# Substitutions in a helical minibinder against a bacterial universal stress protein

A tyrosine stood out at this site, set in a loop with phenylalanines close by on either side. The target was a bacterial universal stress protein, and the binder was a 74-residue, three-helix miniprotein. All structures and binding outcomes here came from computational prediction, and nothing was measured in an assay.

Target sequence: MIVVKNEEEGVMQVKKILVPIDFSENANRVIEYGAFAAKTFGAEMEAIFVAQTFQDYSEFFEPHMPIIQFEEDLVAGAKERMTTFLKENLDASVICKGVVLSGDISETIIEYVKQHHVDLVVMGTHGYKGLEKVLFGSIAEKVVKMSPCPVLTINPYR

Starting binder sequence: DKIRRAIKSIFKAVRKLIKDFDEEEFAEFNHLAKELKKALKKDKFDILMAIFKLARFIKRVRRRVRRRRRRRRR

Predicted complex (target, then binder):
Amino acid sequence: MIVVKNEEEGVMQVKKILVPIDFSENANRVIEYGAFAAKTFGAEMEAIFVAQTFQDYSEFFEPHMPIIQFEEDLVAGAKERMTTFLKENLDASVICKGVVLSGDISETIIEYVKQHHVDLVVMGTHGYKGLEKVLFGSIAEKVVKMSPCPVLTINPYR
Amino acid sequence: DKIRRAIKSIFKAVRKLIKDFDEEEFAEFNHLAKELKKALKKDKFDILMAIFKLARFIKRVRRRVRRRRRRRRR
Repeated sequence: MIVVKNEEEGVMQVKKILVPIDFSENANRVIEYGAFAAKTFGAEMEAIFVAQTFQDYSEFFEPHMPIIQFEEDLVAGAKERMTTFLKENLDASVICKGVVLSGDISETIIEYVKQHHVDLVVMGTHGYKGLEKVLFGSIAEKVVKMSPCPVLTINPYR
Repeated sequence: DKIRRAIKSIFKAVRKLIKDFDEEEFAEFNHLAKELKKALKKDKFDILMAIFKLARFIKRVRRRVRRRRRRRRR
């Protein structure tokens, strides 16, 4: 068995890493793993929050509920929260672009990977603390299955 | 206000499904309800996030219950 190190290993370079977050209690751990990966690969990092549209759940709300306004308020708040989150959880030496979009969460992440040439996704797998049988959130499961690039999954509750 | 009506609508949907929750779903609901209670003391972003998480949870449970009813009828 011969192992050859090649300085042209850049053919499989990771240049852009996407980190989906939801501002939950484990988001800081997930972004820290993303930052570690970005430093290891010499890659850019982007954090993404997807505000899921309330229209997917309109059946649970009264007619004429201002669902569109709720979505707009969520997006605006998420942009402010993203700025604070990245500042509080990343070393000043780590450059990370914050991205806030709206749509179906998993589909939006997958489409972003395709359109923005993301080379690696780093995301959490977990449901909620104390729910050990929920090893894979439905969002993470779909992203792992459908992503055109590798997905590194993090269990933030080891 | 409009947010209070949204919360009432969510819990109305929970009431219809709660007898069908399994043990893990009860635990998840309790966690989400606690998050909403905390969010009500914070800001609009946290409230909307908590409402969204509850709506997603309800839809997931409803799908599971509907799939089980279809299998039993076959």

That tyrosine was the target's Y57, with F54, F60 and F61 nearby. The site continued along a target helix bearing F70, D73, L74 and R81. The binder made most of its contacts through helix 3, with help from helices 1 and 2. Each trial applied script-chosen substitutions to the best design so far, called the parent. All substitutions refer to the binder.

## Trial 1: A13G/A55V

The A13G/A55V variant showed reduced predicted binding to the target. In the parent, A13 in helix 1 grazed the target's F60, and A55 in helix 3 rested against its Y57. The variant could not be placed reliably, so its contacts were unknown. Glycine and beta-branched valine both favor helices less than alanine, and either may have contributed. The starting design remained the parent.

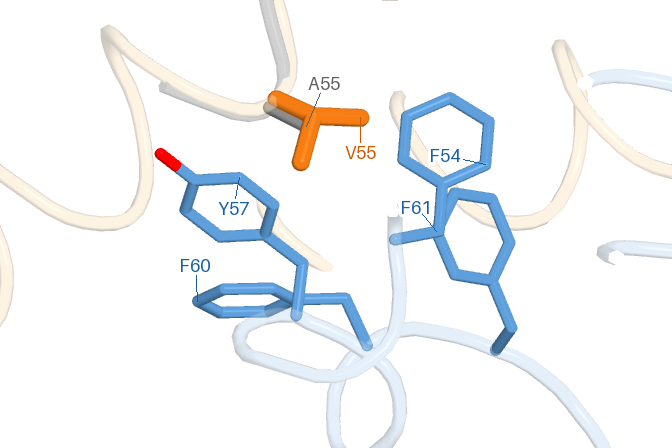
A55V beside target F54, Y57, F60 and F61, with the old side chain gray, the new one orange and target residues blue. In every panel, a dashed line is a polar contact in that particular model; the text follows the consensus of the predictions, so the two can differ.

## Trial 2: L17M/A55L

For the L17M/A55L variant, the predicted affinity improved. Position 17 in helix 1 made no consistent contact as either residue. Where A55 had met only the target's Y57, L55 reached F60 and F61 too. Binder A13 also settled against F60, while S9, I10 and I51 lost F61. Leucine filling space among the rings was the likeliest explanation, though it was not tested alone. Both substitutions were carried forward.

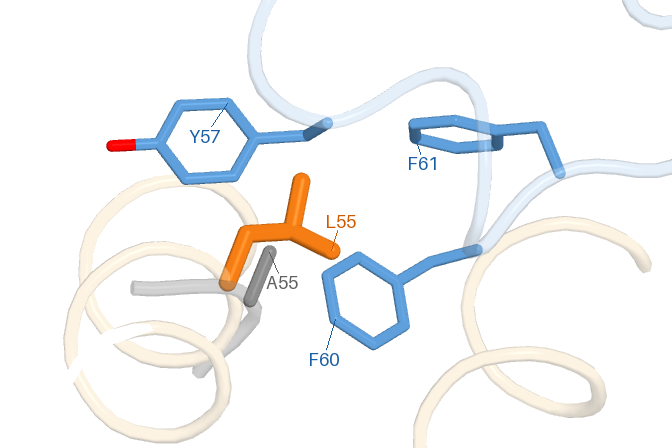
A55L with target Y57, F60 and F61.

## Trial 3: I58L

With I58L in place, the model suggested that the binder bound better. Both side chains at this helix 3 position lay against the target's F60. Binder S9 and I10 regained F61, while I3 lost F70 and A13 lost F60. The two residues are isomers, so the gain probably reflected shape or leucine's greater preference for helices. This variant became the parent.

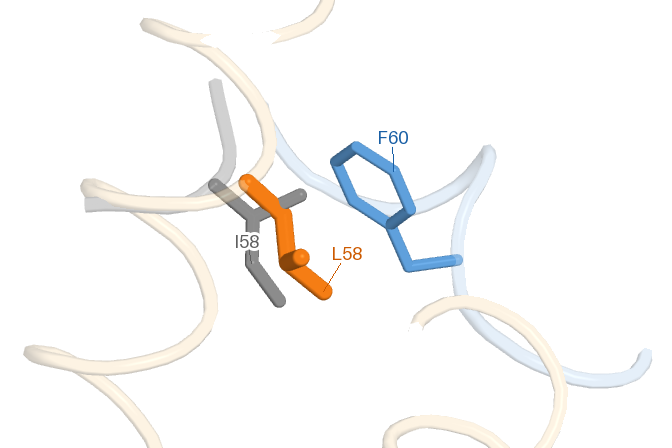
I58L beside target F60.

## Trial 4: S9V/L58Q

Relative to the parent, S9V/L58Q made for a far poorer predicted binder. Position 9 in helix 1 switched from the target's F61 to F60, and binder K2 and A6 lost F70. Q58 still touched F60, but put a polar amide where leucine had offered hydrocarbon. Either that mismatch or a shift of helix 1 could have been responsible, and neither substitution was kept.

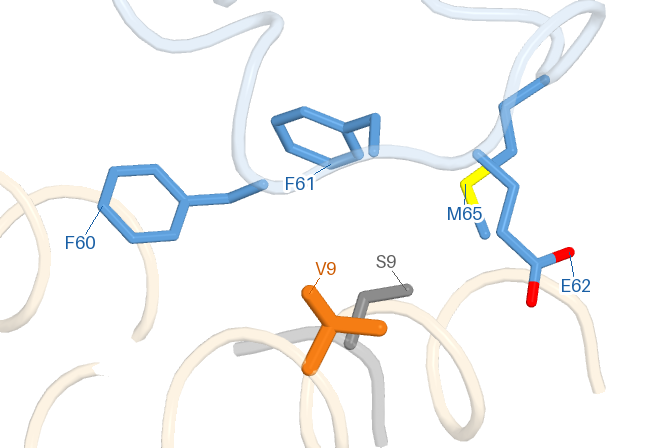
S9V with target F60, F61, E62 and M65.

## Trial 5: K2L/R62Y

The K2L/R62Y variant showed essentially unchanged predicted binding. Near the start of helix 1, K2 had touched the target's P66 and F70, and L2 added M65 and Q69. In helix 3, R62 had formed a salt bridge with the target's E59 and leaned on F60, whereas Y62 held no lasting contact. A gain may have offset a loss, or both may have mattered little. The parent was retained.

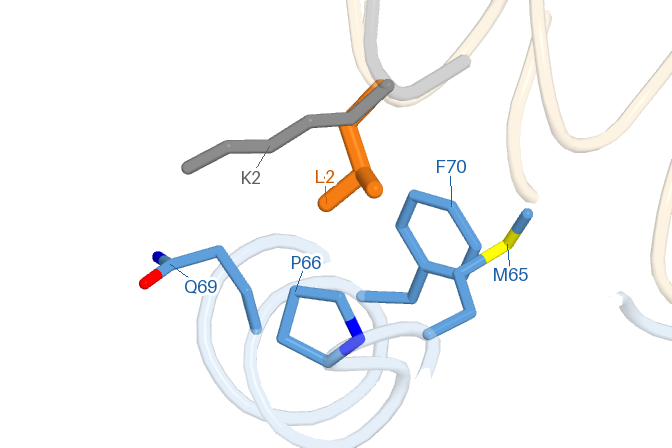
K2L with target M65, P66, Q69 and F70.

## Trial 6: S9I/L48F

For the S9I/L48F variant, the computed affinity declined sharply. I9 added the target's F60 and M65 to serine's contact with F61, but binder A6 and I10 lost F61. In helix 3, L48 had fitted among the target's F54, F70, D73 and L74, while F48 kept only D73 and L74. The rigid ring may have fitted badly, or a branched residue at 9 may have crowded helix 1. The pair was dropped.

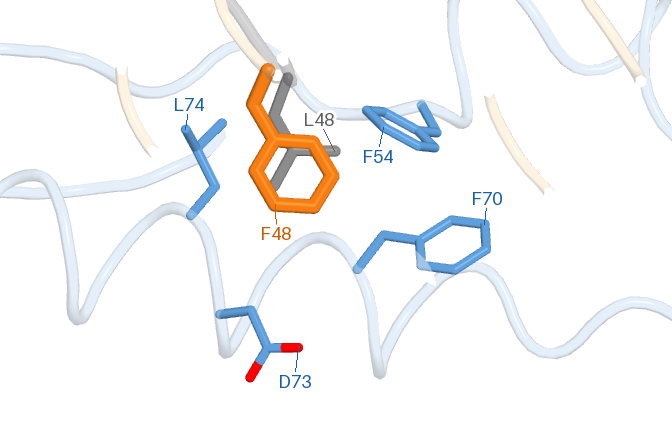
L48F with target F54, F70, D73 and L74.

## Trial 7: E24D

With E24D in place, the binder was expected to bind about the same. E24 in helix 2 had no persistent partner in the parent, while the shorter D24 formed a salt bridge with the target's K133. Binder I10 lost F61. Exposed charge pairs compete with water, which may explain why the new one added so little. The parent stayed unchanged.

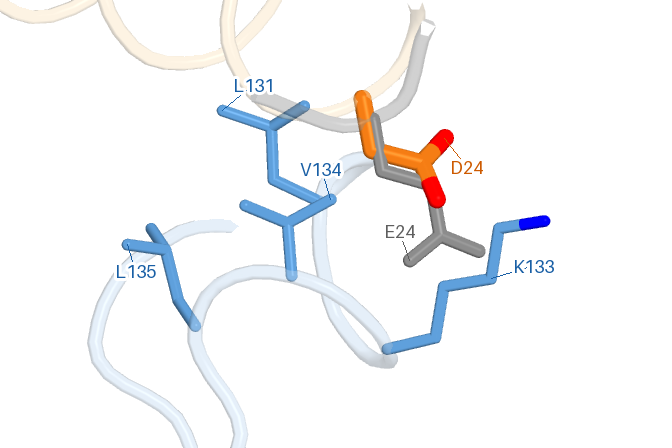
E24D near target L131, K133, V134 and L135.

## Trial 8: I3V/R56A

Relative to the parent, I3V/R56A gave a roughly equivalent predicted binder. Both residues at position 3 in helix 1 only brushed the target's F70. In helix 3, A56 kept arginine's contact with Y57 but lost I139. Meanwhile binder E28 picked up L131, and K53 picked up E132 and L135. The long arginine seemed dispensable, perhaps because other contacts compensated. Neither substitution was carried forward.

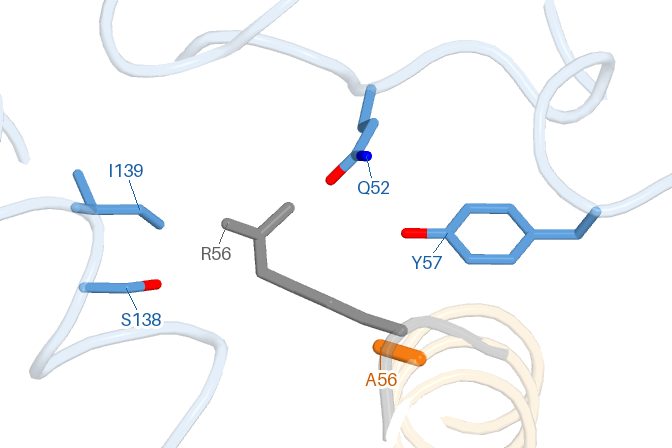
R56A with target Q52, Y57, S138 and I139.

## Trial 9: D43Q/D46E

The D43Q/D46E variant showed little change in modelled binding. Binder D43, in the loop before helix 3, and D46, within that helix, had both formed salt bridges with the target's R81. Neutral Q43 drifted out of contact, and the longer E46 only skimmed R81. These bridges therefore appeared to contribute little. The parent was kept.

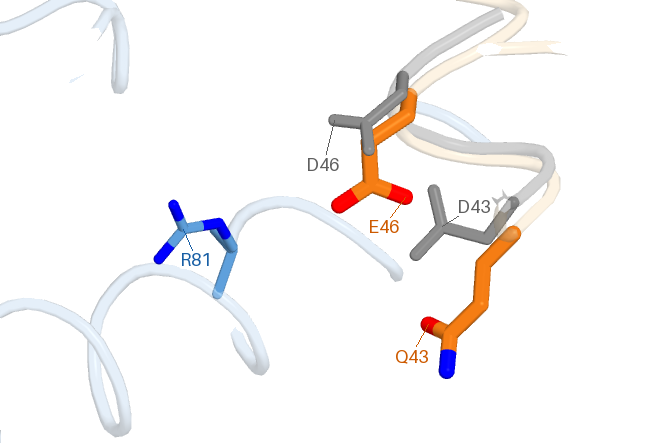
D43Q and D46E beside target R81.

## Trial 10: D43Y/F45Y

For the D43Y/F45Y variant, the predicted affinity fell steeply. Y43 lost the bridge to the target's R81. F45, early in helix 3, had occupied a pocket formed by the target's F23, F49, L74, G77, A78 and R81, and Y45 kept all of these but F49.

Since losing the bridge had been tolerated in trial 9, I suspected the added hydroxyl, which is costly to bury without a hydrogen-bond partner. A penalty from Y43 could not be excluded, and both were discarded.

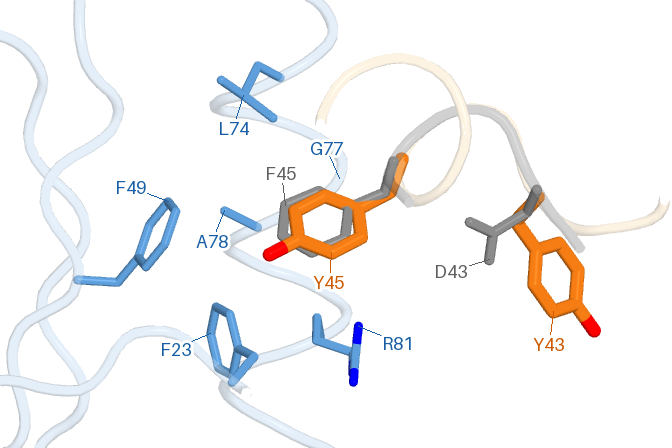
D43Y and F45Y with target F23, F49, L74, G77, A78 and R81.

## Trial 11: A6G/I51M

With A6G/I51M in place, the binder plausibly bound better, according to the prediction. A6 in helix 1 had sat against the target's F61 and F70, whereas G6 only grazed those rings and M65. In helix 3, I51 had no regular contact in this parent, but M51 reached F70. Binder A13 also regained F60. Flexible methionine may have used room that glycine freed, though their effects were not separated. Both entered the new parent.

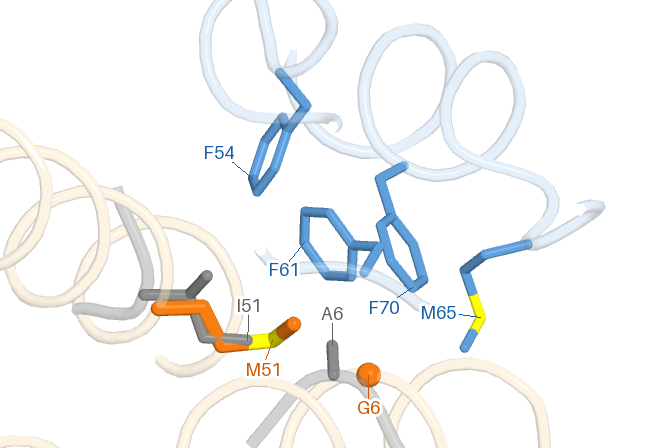
A6G and I51M with target F54, F61, M65 and F70.

## Trial 12: K53R

Relative to the parent, K53R left an equivalent binder in the model. K53 in helix 3 had no consistent partner, and R53 came only into glancing contact with the target's D22. Binder F45 lost F49. The charge was conserved and no firm interaction formed, which fitted the neutral result. Lysine stayed.

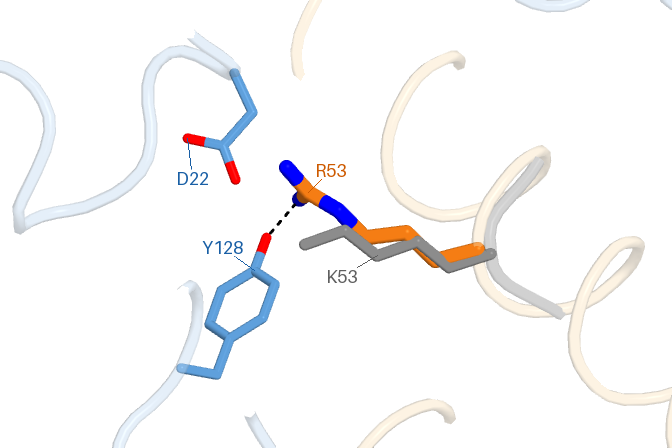
K53R near target D22 and Y128.

## Trial 13: L54V

The L54V variant showed about the same predicted binding. Neither side chain at this helix 3 position engaged the target, although binder I3 regained F70. Lying outside the interface, the position apparently tolerated a smaller hydrophobic residue. The parent did not change.

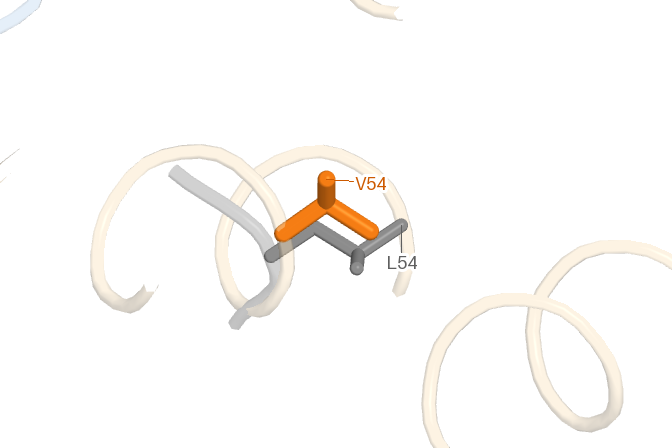
L54V, with no target residue close enough to be drawn.

## Trial 14: L55E/K59A

For the L55E/K59A variant, the computed affinity dropped drastically. In the parent's helix 3, L55 nestled among the target's F54, Y57, F60 and F61. K59 lay along Y57 and F60 and hydrogen-bonded to the backbone of D56. The variant had no trustworthy bound structure. Burying a charge among those rings would be expensive, and alanine could not replace the lysine's hydrogen bond, so either could have done the damage. Neither was kept.

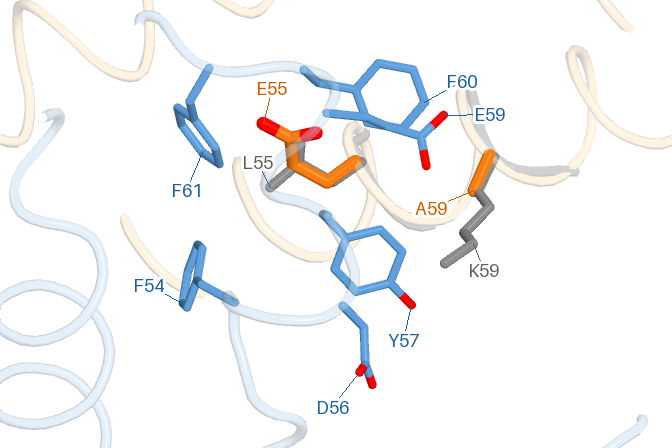
L55E and K59A, laid onto the parent's pose, with target F54, D56, Y57, E59, F60 and F61.

## Trial 15: K2N

With K2N in place, the binder was predicted to bind much as before. K2 touched the target's P66 and Q69 in this parent, while N2 touched P66 and F70. Binder I3 gained F70 and A13 lost F60. The positive charge at this end of helix 1 seemed unnecessary, but the parent was retained.

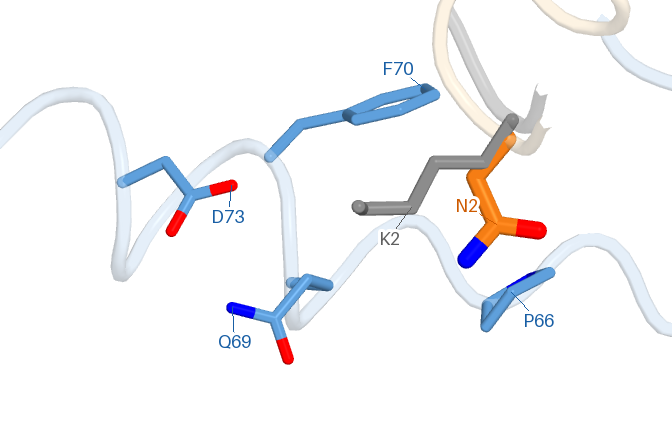
K2N with target P66, Q69, F70 and D73.

## Trial 16: K2L/F52L

Relative to the parent, K2L/F52L produced a better predicted binder. L2 kept the target's P66 and Q69 and added F70. In helix 3, L52 kept phenylalanine's contacts with Q52 and Y57 and added the target's F54. Binder M51 also reached F54, and I3 met F70.

The smaller leucine at 52 may have let helix 3 seat more snugly. K2L had brought no net gain alongside R62Y, but neither substitution was tested alone, so the credit stayed shared. Both were kept.

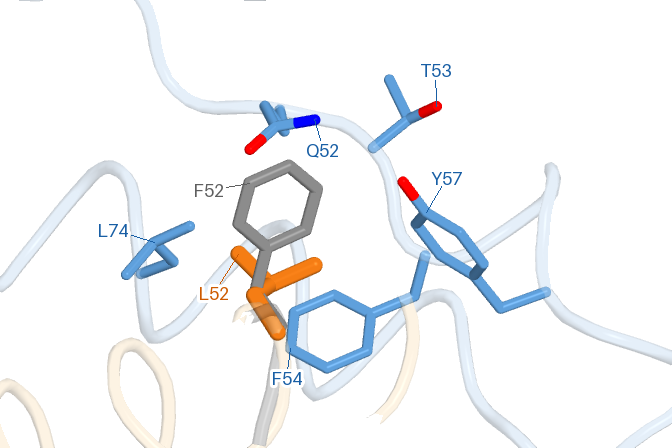
F52L with target Q52, T53, F54, Y57 and L74.

## The resulting design

Trial 16 gave the best design overall, carrying K2L/A6G/L17M/I51M/F52L/A55L/I58L. It was predicted to bind far better than the starting design, with a confidently modelled interface.

Final binder sequence: DLIRRGIKSIFKAVRKMIKDFDEEEFAEFNHLAKELKKALKKDKFDILMAMLKLLRFLKRVRRRVRRRRRRRRR

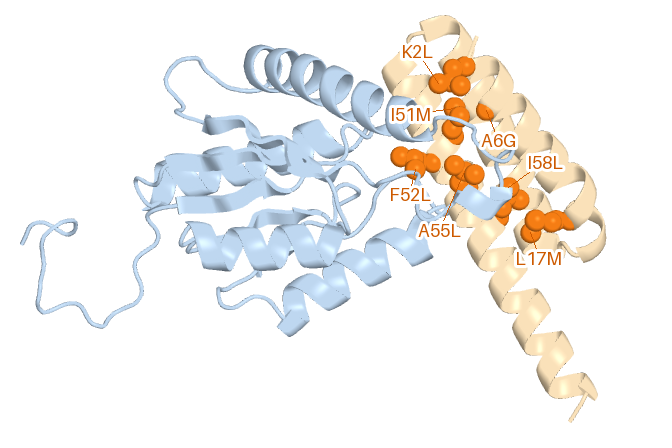
The whole final complex, with the target pale blue, the binder pale orange and side chains that differ from the start as orange spheres.

## What this target wants from a binder

The predictions favored a hydrophobic face on helix 3, shaped to the target's aromatic rings. Binder F45 filled the pocket by the target's F23, F49 and L74, while L48 and M51 met F54 and F70. L52 lay against F54 and Y57, L55 sat among F54, Y57, F60 and F61, and L58 covered F60. Leucine at 58 was the only gain traced to a single substitution.

Binder K59 added a hydrogen bond to the backbone of the target's D56. On helix 1, the best design had leucine at 2 and small residues at 6, 9 and 13. Changes to peripheral charged residues, including those at 24, 43, 46, 53 and 56, could leave predicted binding unaltered, so making a salt bridge was no guarantee of a gain.

The predictions argued against polar or charged groups at 45, 55 and 58, an aromatic ring at 48, and beta-branched residues at 9 or 55. Each warning came from paired substitutions and remained an inference. Overall, the model favored leucine or methionine fitted closely against the target's rings, with shape apparently counting for more than bulk.